Reading a Helical Binder Against Nicotinamidase, One Mutation at a Time

The surface we were covering is a patch where several loops meet short stretches of helix, with acidic side chains scattered around a smaller greasy spot. It belongs to a nicotinamidase from Bacteroidota, an enzyme that converts nicotinamide to nicotinic acid. The binder is a 64-residue helical miniprotein. Both the structures and the verdicts on binding came out of computation; nobody measured them at the bench.

Target sequence: MDIKKVFFWNVDTQKDFMEPDGALPIPGAGEIRPILGALTAFAKENGIPVVSTADYHYDDSDELSENPDFKSSYPPHCMAGTDGAEYIPETRPEKPLMVSWEQIYRDFDISGREYIVTKDAFDVFEGNPNMDDFIEALYDETGRDTAIVYGVAGNVCVKYAVDGLREREFQVVVITDAVKDLPGIPDPLQSEEWTEDEKITAMTFAQMKEAFGK

Starting binder sequence: SEAWHRRVRAFLRENGMLRASIQELFADRELYGTRRQRRYFLVAVSDLLDPRERRAFARAVRHL

In silico complex, binder last:
């Protein structure tokens, strides 16, 4: 696997999901924090770009409900301006370019290493009007065609990220020991859609390092 | 161009930040035929709006 062809895709590693006292805690999320930190350090040490996605909601977001069904709607979480919307220290970007869902951008400065893409939907490609232009600019400027995907929830926001990247013809590697799922939703790693796609690879963090010869 | 932007803002405020309203503005401005030209127009409109209106606008223009 070629380090010059990859970028990292850090999905929704925000305090409301990752911490047990968060507004929508993911079971077992604390267990993957060491691997998440190792992924962050690895990207920095090797000059690998990191795109970090973040839920960022206002009270009128369609996915929020006072009576959530925990499939298409959830209680308020990752609300704009709150600590719960912030990344955990292990993944927090240092000098990100912001690609806010709340703005329309004319151009993107693809000169840095870190990007934060906010969204108000499960699917970042639905929840941010800039995503098709941003991902095209990223590919055009870097030639990187392989997304290394990790974060939460594996069967919700991660699944949408993988499917959206595949729809846009990126190769995808899922870091299985850096993903945690919400209960009651099927594991996409066991799905026919992913297991039959030759452009989706599942591996551990250790296997990823071995694939780079590290 | 300033007067036109004021009319666009008034139109959107009177008719709502709806995909159909925005598509009507695109129809009036057939000279914005490329994706980049449409993006520039969308940026210009978005800059005229307050933060709450801008969010509604951003939701309305997804996939345009």
């Amino acid at each position: 696997m070629d380090i010059k062809k990859v970028f990292f895709w850090n999905v929704d590693t925000q305090k409301d999901f990752m911490e047990p006292d968060g507004a929508l805690p993911i079971p077992g999320a604390g267990e993957i924090r060491p691997i998440l930190g190792a992924l962050t350090a690895f990207a920095k040490e090797n000059g690998i770009p990191v795109v970090s996605t973040a839920d960022y909601h206002y009270d009128d977001s369609d996915e929020l409900s006072e009576n959530p069904d925990f499939k298409s709607s959830y209680p308020p979480h990752c609300m704009a301006g709150t600590d719960g919307a912030e990344y955990i220290p292990e993944t927090r970007p240092e000098k990100p370019l912001m690609v806010s869902w709340e703005q329309i951008y004319r151009d993107f400065d693809i000169s840095g290493r870190e990007y934060i893409v906010t969204k108000d939907a499960f699917d970042v490609f639905e929840g941010n009007p800039n995503m098709d232009d941003f991902i095209e600019a990223l590919y055009d400027e870097t030639g990187r065609d392989t997304a290394i995907v990790y974060g939460v929830a594996g069967n919700v926001c991660v699944k949408y990220a993988v499917d959206g990247l595949r729809e846009r013809e990126f190769q995808v590697v899922v870091i299985t020991d850096a993903v945690k799922d919400l209960p009651g939703i099927p594991d996409p790693l066991q799905s026919e859609e992913w297991t039959e796609d030759e452009k989706i690879t599942a591996m551990t963090f250790a296997q990823m390092k071995e694939a780079f010869g590290k | 161009s300033e007067a036109w932007h004021r009319r666009v803002r008034a139109f959107l405020r009177e008719n709502g930040m709806l995909r159909a309203s925005i598509q009507e503005l695109f129809a009036d401005r057939e000279l914005y035929g490329t994706r980049r030209q449409r993006r520039y127009f969308l940026v210009a409109v978005s800059d005229l709006l307050d933060p709450r209106e801008r969010r509604a606008f951003a939701r309305a223009v997804r996939h345009l």

Two binder helices made the contact. On helix 3, R35 formed salt bridges with the target's D133 and E136, R36 with D107, and R39 with D133, while V43 lay against I104, Y105 and R106. On helix 4, R55 and A58 rested on W101 and E102, F57 touched I104, R59 paired with D60 and D120, and R62 paired with D120 and reached the backbone of E126 and G127. Each round changed one binder residue, and the result was compared with the running best, which at first was this starting design.

1. Round one was R36Y, on helix 3. The mutation likely leaves complex formation unaffected, so the starting design remained the running best. R36 had formed a salt bridge with the target's D107, and Y36 made no lasting contact at all. Tyrosine carries no charge to offer an aspartate, yet the prediction did not suffer, which suggests that this ion pair was contributing little.

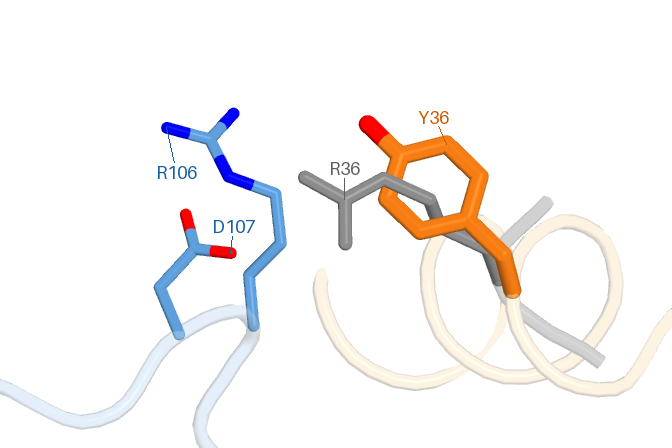
R36Y on binder helix 3, with the old side chain in gray, the new one in orange, and the target's R106 and D107 in blue. The close-ups each come from a single predicted structure, whose polar contacts are dashed; some don't hold up in repeat predictions, and the text doesn't count them.

2. Next came H63R, near the end of helix 4. If H63R were made, binding of this binder to the target would probably be untouched, and the running best was kept. H63 had hydrogen-bonded to the target's E126 and packed against it. R63 kept the packing and added a salt bridge to E126, but it also placed its positive charge near the target's R168. The attraction and the repulsion may roughly have cancelled.

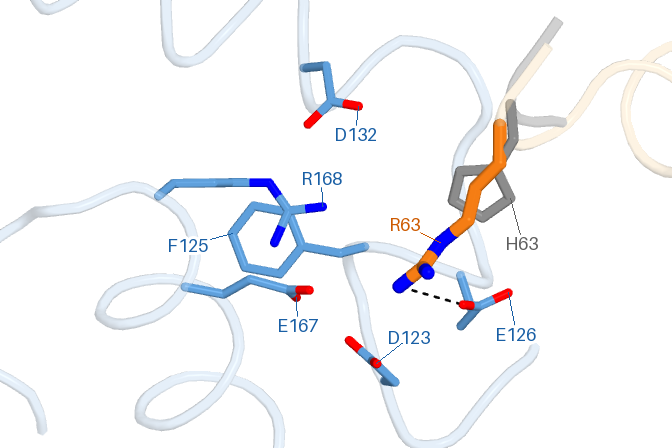
H63R on binder helix 4, with the target's E126 and R168 among the residues drawn.

3. The third round was V43A, in the middle of helix 3. From what the model says, V43A likely enhances binding, by a plain margin, and it became the new running best. V43 had packed on the target's I104, Y105 and R106; A43 kept only I104 and R106. Around it, Y40 gained a hydrogen bond to D107, S46 gained one to the backbone of I104, and R54 settled on E102, while R39 lost its hydrogen bond to the backbone of Y105. A smaller side chain may have relieved crowding here and let its neighbors make better contacts.

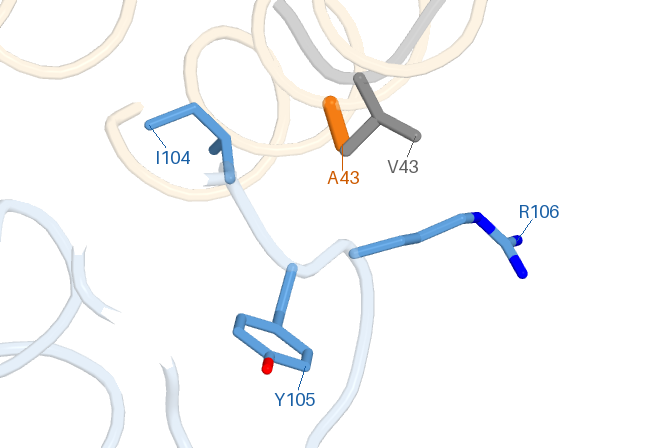
V43A on binder helix 3, facing the target's I104, Y105 and R106.

4. With A43 in place, round four tried S46H, one turn further along helix 3. The S46H variant was predicted to engage the target as strongly as the running best did, so nothing was carried forward. S46 had packed on I104 and hydrogen-bonded to its backbone. H46 bonded instead to the backbone of E102 and packed on Q103 and I104. R39 picked up contacts with Y105 and R106, but L42 lost I104 and R54 lost E102 and Q103. The larger polar ring seems to have traded one set of contacts for another.

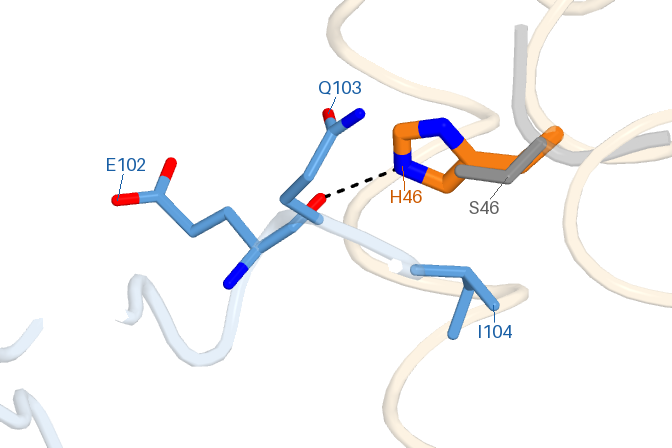
S46H on binder helix 3, with the target's E102, Q103 and I104.

5. Round five was Y40W, also on helix 3. It likely leaves complex formation unaffected, and the running best stood. Y40 had packed on the target's R106 and hydrogen-bonded to D107. W40 still packed on R106 but gave up the bond to D107, while A43 gained a contact with Y105. Both side chains are large and aromatic, so the shared packing on R106 may be what mattered most at this position.

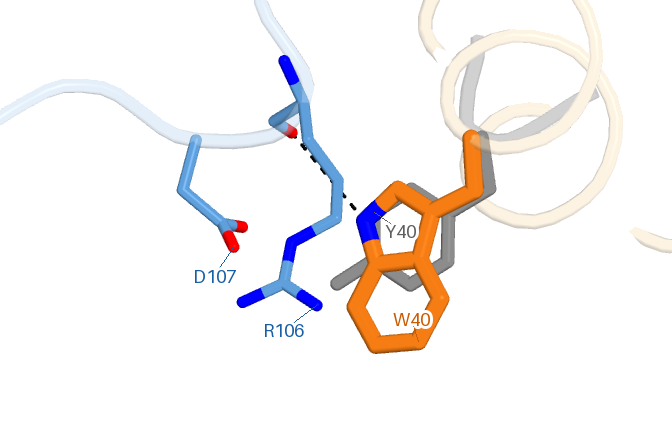
Y40W on binder helix 3, beside the target's R106 and D107.

6. Then R62A, on helix 4. If R62A were made, binding would probably be untouched, so R62 stayed in the running best. This arginine had formed a salt bridge with the target's D120, hydrogen-bonded to the backbone of E126 and G127, and packed on G127 and P129. A62 kept only P129. S46 and F57 also lost contacts with I104, while R39 and Y40 gained some packing. The binder's R59 still paired with D120, which may have softened the loss.

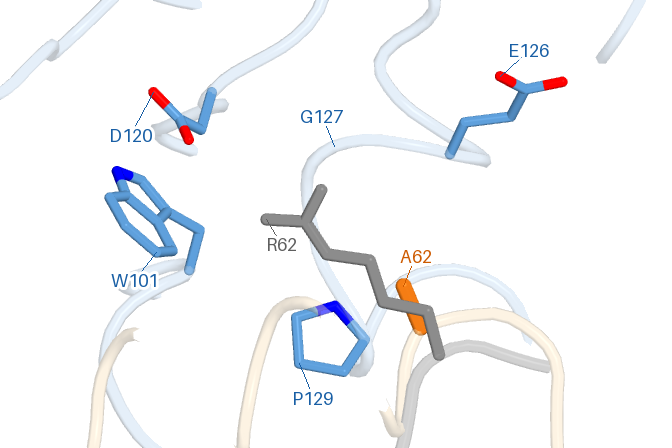
R62A on binder helix 4, with the target's D120, E126, G127 and P129 among the residues drawn.

7. Round seven was R59V, one turn earlier on helix 4. From what the model says, R59V likely has no effect on binding, and the running best did not change. R59 had formed salt bridges with the target's D60 and D120 and packed on W101. V59, shorter and uncharged, only grazed W101 and D120, and A58 lost its own contact with W101. The contacts alone do not tell us why so much could go at no predicted cost.

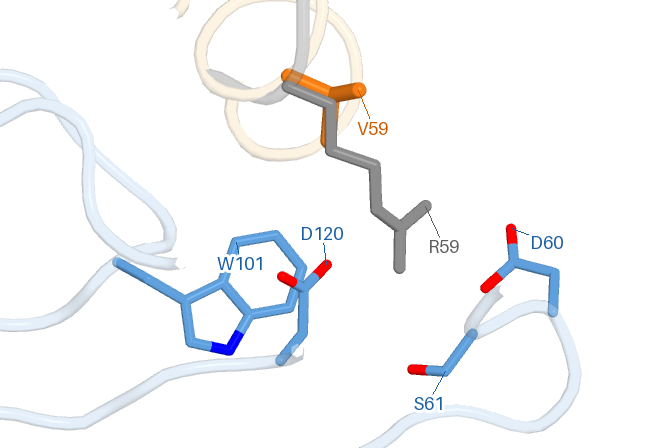
R59V on binder helix 4, near the target's D60, W101 and D120.

8. Round eight returned to position 43 with A43S. The serine variant was predicted to engage the target as strongly as the running best did, so A43 was retained. A43 had packed on the target's I104 and R106, and S43 covered those two and Y105 as well. Serine is only slightly larger than alanine, though more polar, and that small difference may explain why the prediction hardly moved.

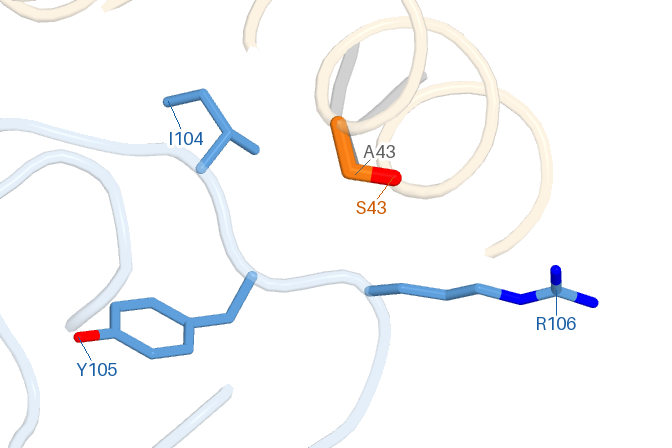
A43S on binder helix 3, against the target's I104, Y105 and R106.

9. In round nine the mutation was R54Q, early in helix 4. It likely leaves complex formation unaffected, and the running best carried on. R54 had packed on the target's E102 and Q103, whereas Q54 made only slight contact with E102. Y40 gained some packing on D107. R54 had formed no salt bridge in this design, so removing its charge may have cost little.

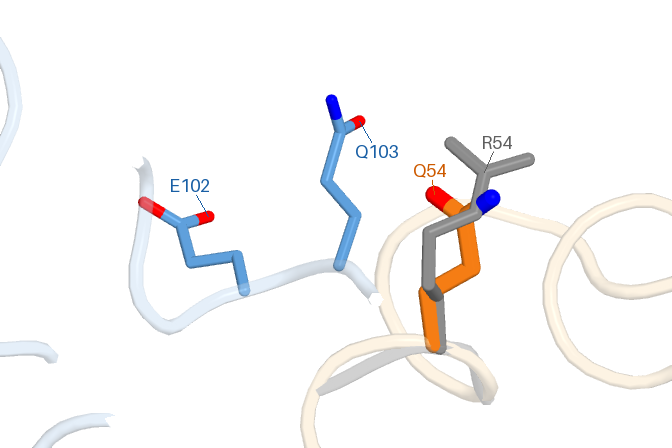
R54Q on binder helix 4, with the target's E102 and Q103.

10. Round ten was R35K, at the start of helix 3. If R35K were made, binding would probably be untouched, and R35 was kept. The arginine had formed salt bridges with the target's D133 and E136, and the lysine formed the same two. Both side chains are long and positively charged, which is probably why they were interchangeable here.

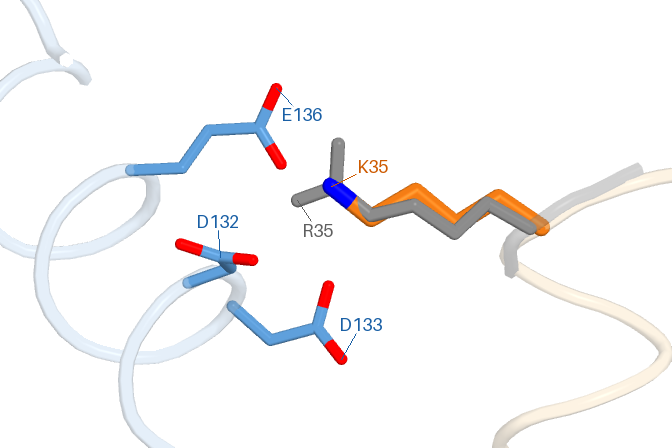
R35K on binder helix 3, with the target's D132, D133 and E136.

11. Round eleven went back to position 54 with R54M. From what the model says, R54M likely has no effect on binding, so this one was also left behind. M54 packed on the target's E102 and Q103, as R54 had, and reached I104 too. R39 gained contacts with Y105 and R106, but L42 and S46 lost theirs with I104, and A58 lost E102. The greasy side chain found a partner in I104, and the losses nearby may have offset it.

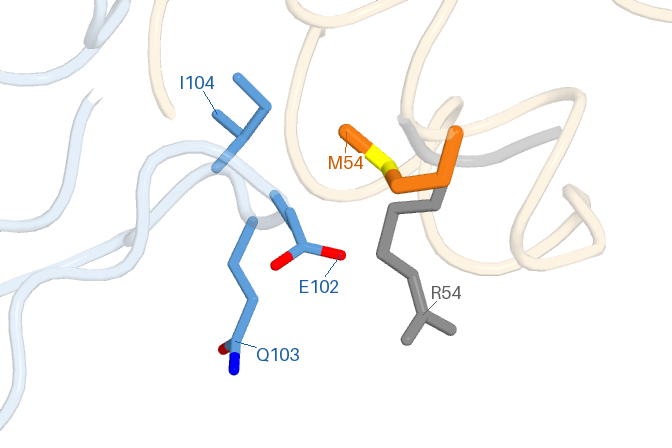
R54M on binder helix 4, with the target's E102, Q103 and I104.

12. Round twelve was A43K. The lysine variant was predicted to engage the target far less strongly than the running best did, and it was dropped. A43 had packed on the target's I104 and R106. With K43, the model could not settle on a trustworthy arrangement of the two chains, so there are no new contacts to read. A long, positively charged side chain is probably a poor fit for a spot beside greasy I104 and positively charged R106.

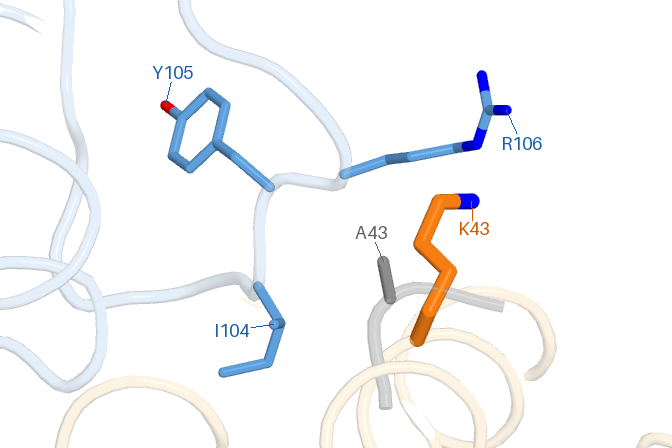
A43K laid onto the earlier design's pose, with the target's I104, Y105 and R106.

13. Round thirteen was R39D, on helix 3. It likely disfavors complex formation, by a plain margin, so R39 stayed. That arginine had formed a salt bridge with the target's D133 and hydrogen-bonded to the backbone of R106. D39 instead set a negative charge close to D133. The binder's D47 gained a salt bridge with R106, but Y40 lost its bond to D107, and L42 and V61 lost I104. Repulsion between two aspartates is a likely part of the cost.

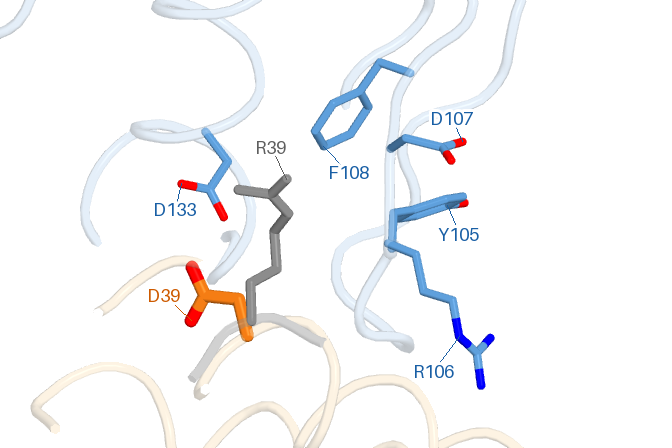
R39D on binder helix 3, with the target's R106 and D133 among the residues drawn.

14. Round fourteen was A20P, on helix 2, away from the interface. If A20P were made, binding would probably be improved, and by a large margin; it joined V43A in the new running best. Neither A20 nor P20 held any lasting contact with the target. At the interface, A43 gained packing on Y105 and Y40 lost its hydrogen bond to D107, changes too small to account for the gain. Proline is more rigid than alanine, so it may have steadied the binder's own fold, but the contacts cannot confirm that.

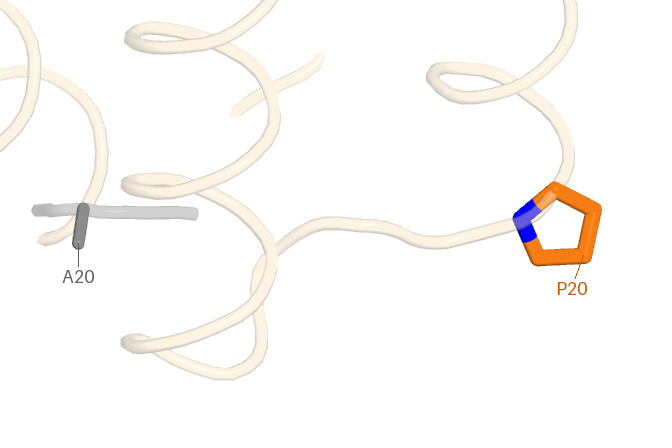
A20P on binder helix 2, with the old binder laid onto the new pose and no target residue close enough to draw.

15. On this new background, round fifteen tried R59H. From what the model says, R59H likely diminishes binding, by a plain margin, and R59 was kept. The arginine's salt bridges with the target's D60 and D120 disappeared, and H59 made only faint contact with W101 and D120. R55 also lost its salt bridge with E102, and A58 lost W101. Losing the charge at 59 cannot be the whole story, since valine had lost it on the earlier design without predicted harm; the disturbance at R55 may have added to it.

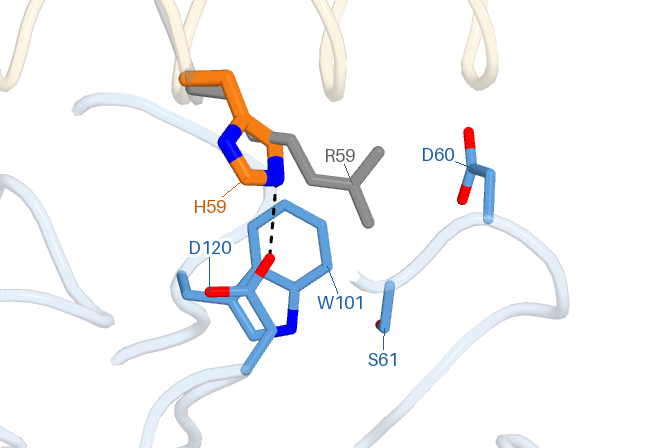
R59H on binder helix 4, near the target's D60, W101 and D120.

16. Round sixteen was R39N. The asparagine variant was predicted to engage the target far less strongly than the running best did, and it was not carried forward. R39 had paired with the target's D133 and bonded to the backbone of R106; N39 kept only a hydrogen bond to D133. D47 gained a salt bridge with R106, while A43 lost Y105 and S46 lost the backbone of I104. A neutral side chain cannot replace the salt bridge, which probably explains part of the drop.

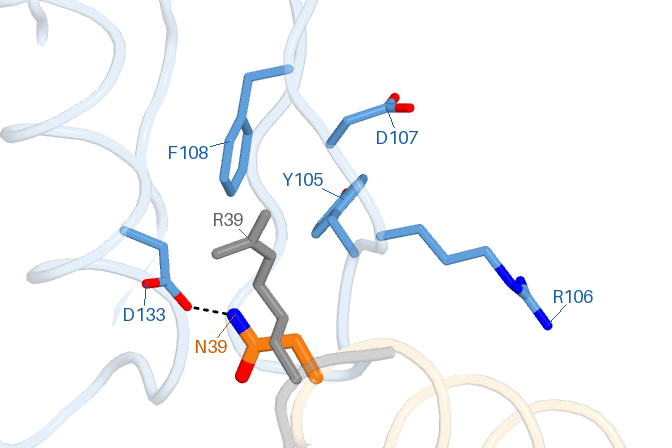
R39N on binder helix 3, with the target's R106 and D133 among the residues drawn.

17. Round seventeen was R55L, on helix 4. It likely disfavors complex formation, and strongly, so R55 remained. L55 still packed on the target's Y58, W101 and E102, just as R55 had, but the salt bridge with E102 was gone. R39 and Y40 gained contacts with D107, while A43 lost Y105 and S46 lost the backbone of I104. Since the packing survived, the missing positive charge is a reasonable suspect.

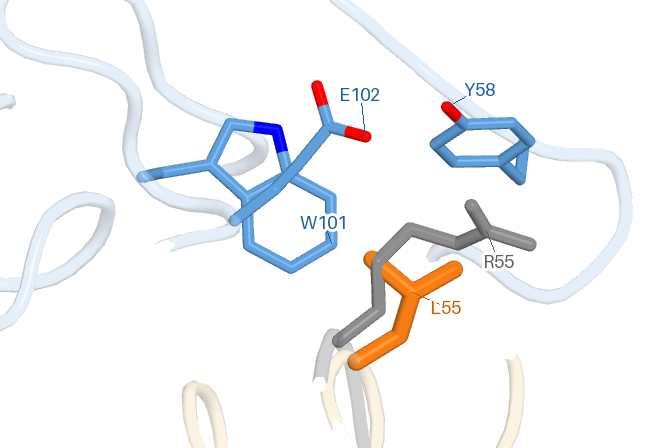
R55L on binder helix 4, with the target's Y58, W101 and E102.

18. Round eighteen was R39Y. If R39Y were made, binding would probably be badly compromised, and the running best held. R39's salt bridge with the target's D133 vanished, and the binder took up a different pose, with Y39 packing on W101, E102 and Q103 and hydrogen-bonding to the backbone of E102. Tyrosine has no charge for D133, which may be why the original arrangement was not kept.

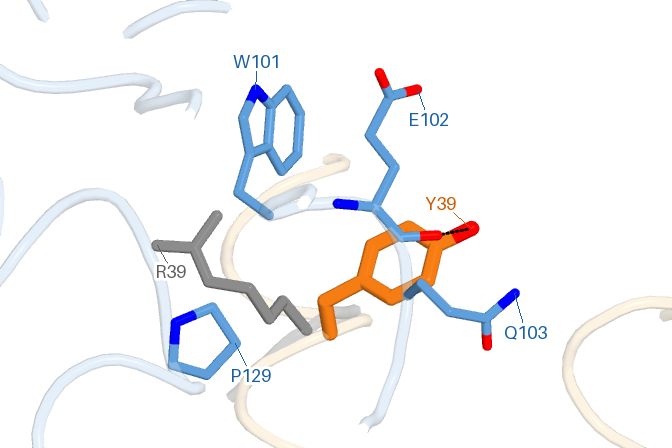
R39Y on binder helix 3, with the old binder laid onto the new pose and the target's W101, E102 and Q103 among the residues drawn.

The overall best was therefore the starting design carrying V43A and A20P, predicted to bind far better than the start.

Final binder sequence: SEAWHRRVRAFLRENGMLRPSIQELFADRELYGTRRQRRYFLAAVSDLLDPRERRAFARAVRHL

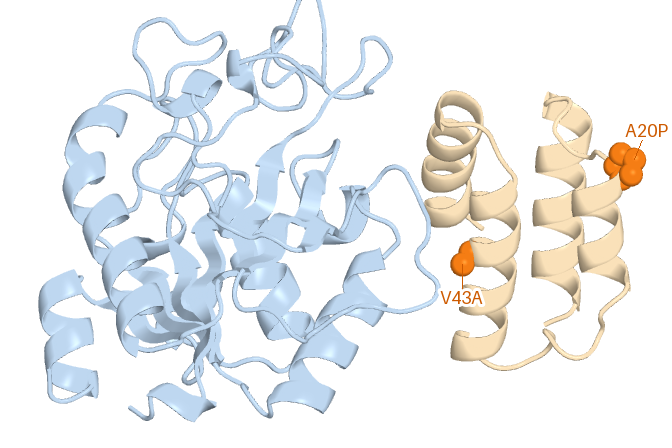
The whole final complex, with the target in pale blue, the binder in pale orange, and the side chains that differ from the start as orange spheres.

So what does this target want from a binder? The predictions favor positive charge facing its acidic residues, but only at certain positions. R39, opposite D133, is the clearest case: aspartate, asparagine and tyrosine were all predicted to weaken binding. R55, beside E102, also looks worth keeping, since leucine preserved the packing and still fared far worse. At 35, facing D133 and E136, arginine and lysine served equally well; nothing without a charge was tried there.

Position 43, against I104, Y105 and R106, favors a small side chain. Alanine was predicted to beat valine, serine matched alanine, and lysine did great damage. A long, charged residue is the thing to avoid there.

Other contacts looked more forgiving. Single changes at 36, 40, 46, 54, 62 and 63 left the prediction about where it was, even when a salt bridge was lost. That does not show they could all be changed together. Position 59 is unsettled: valine was tolerated on the earlier design and histidine was not on the later one, so arginine is the cautious choice.

Finally, the large predicted gain from A20P came from a residue that never touched the target. When the interface is already well filled, the predictions favor looking at the binder's own framework too, while admitting that the contacts do not explain why it helped.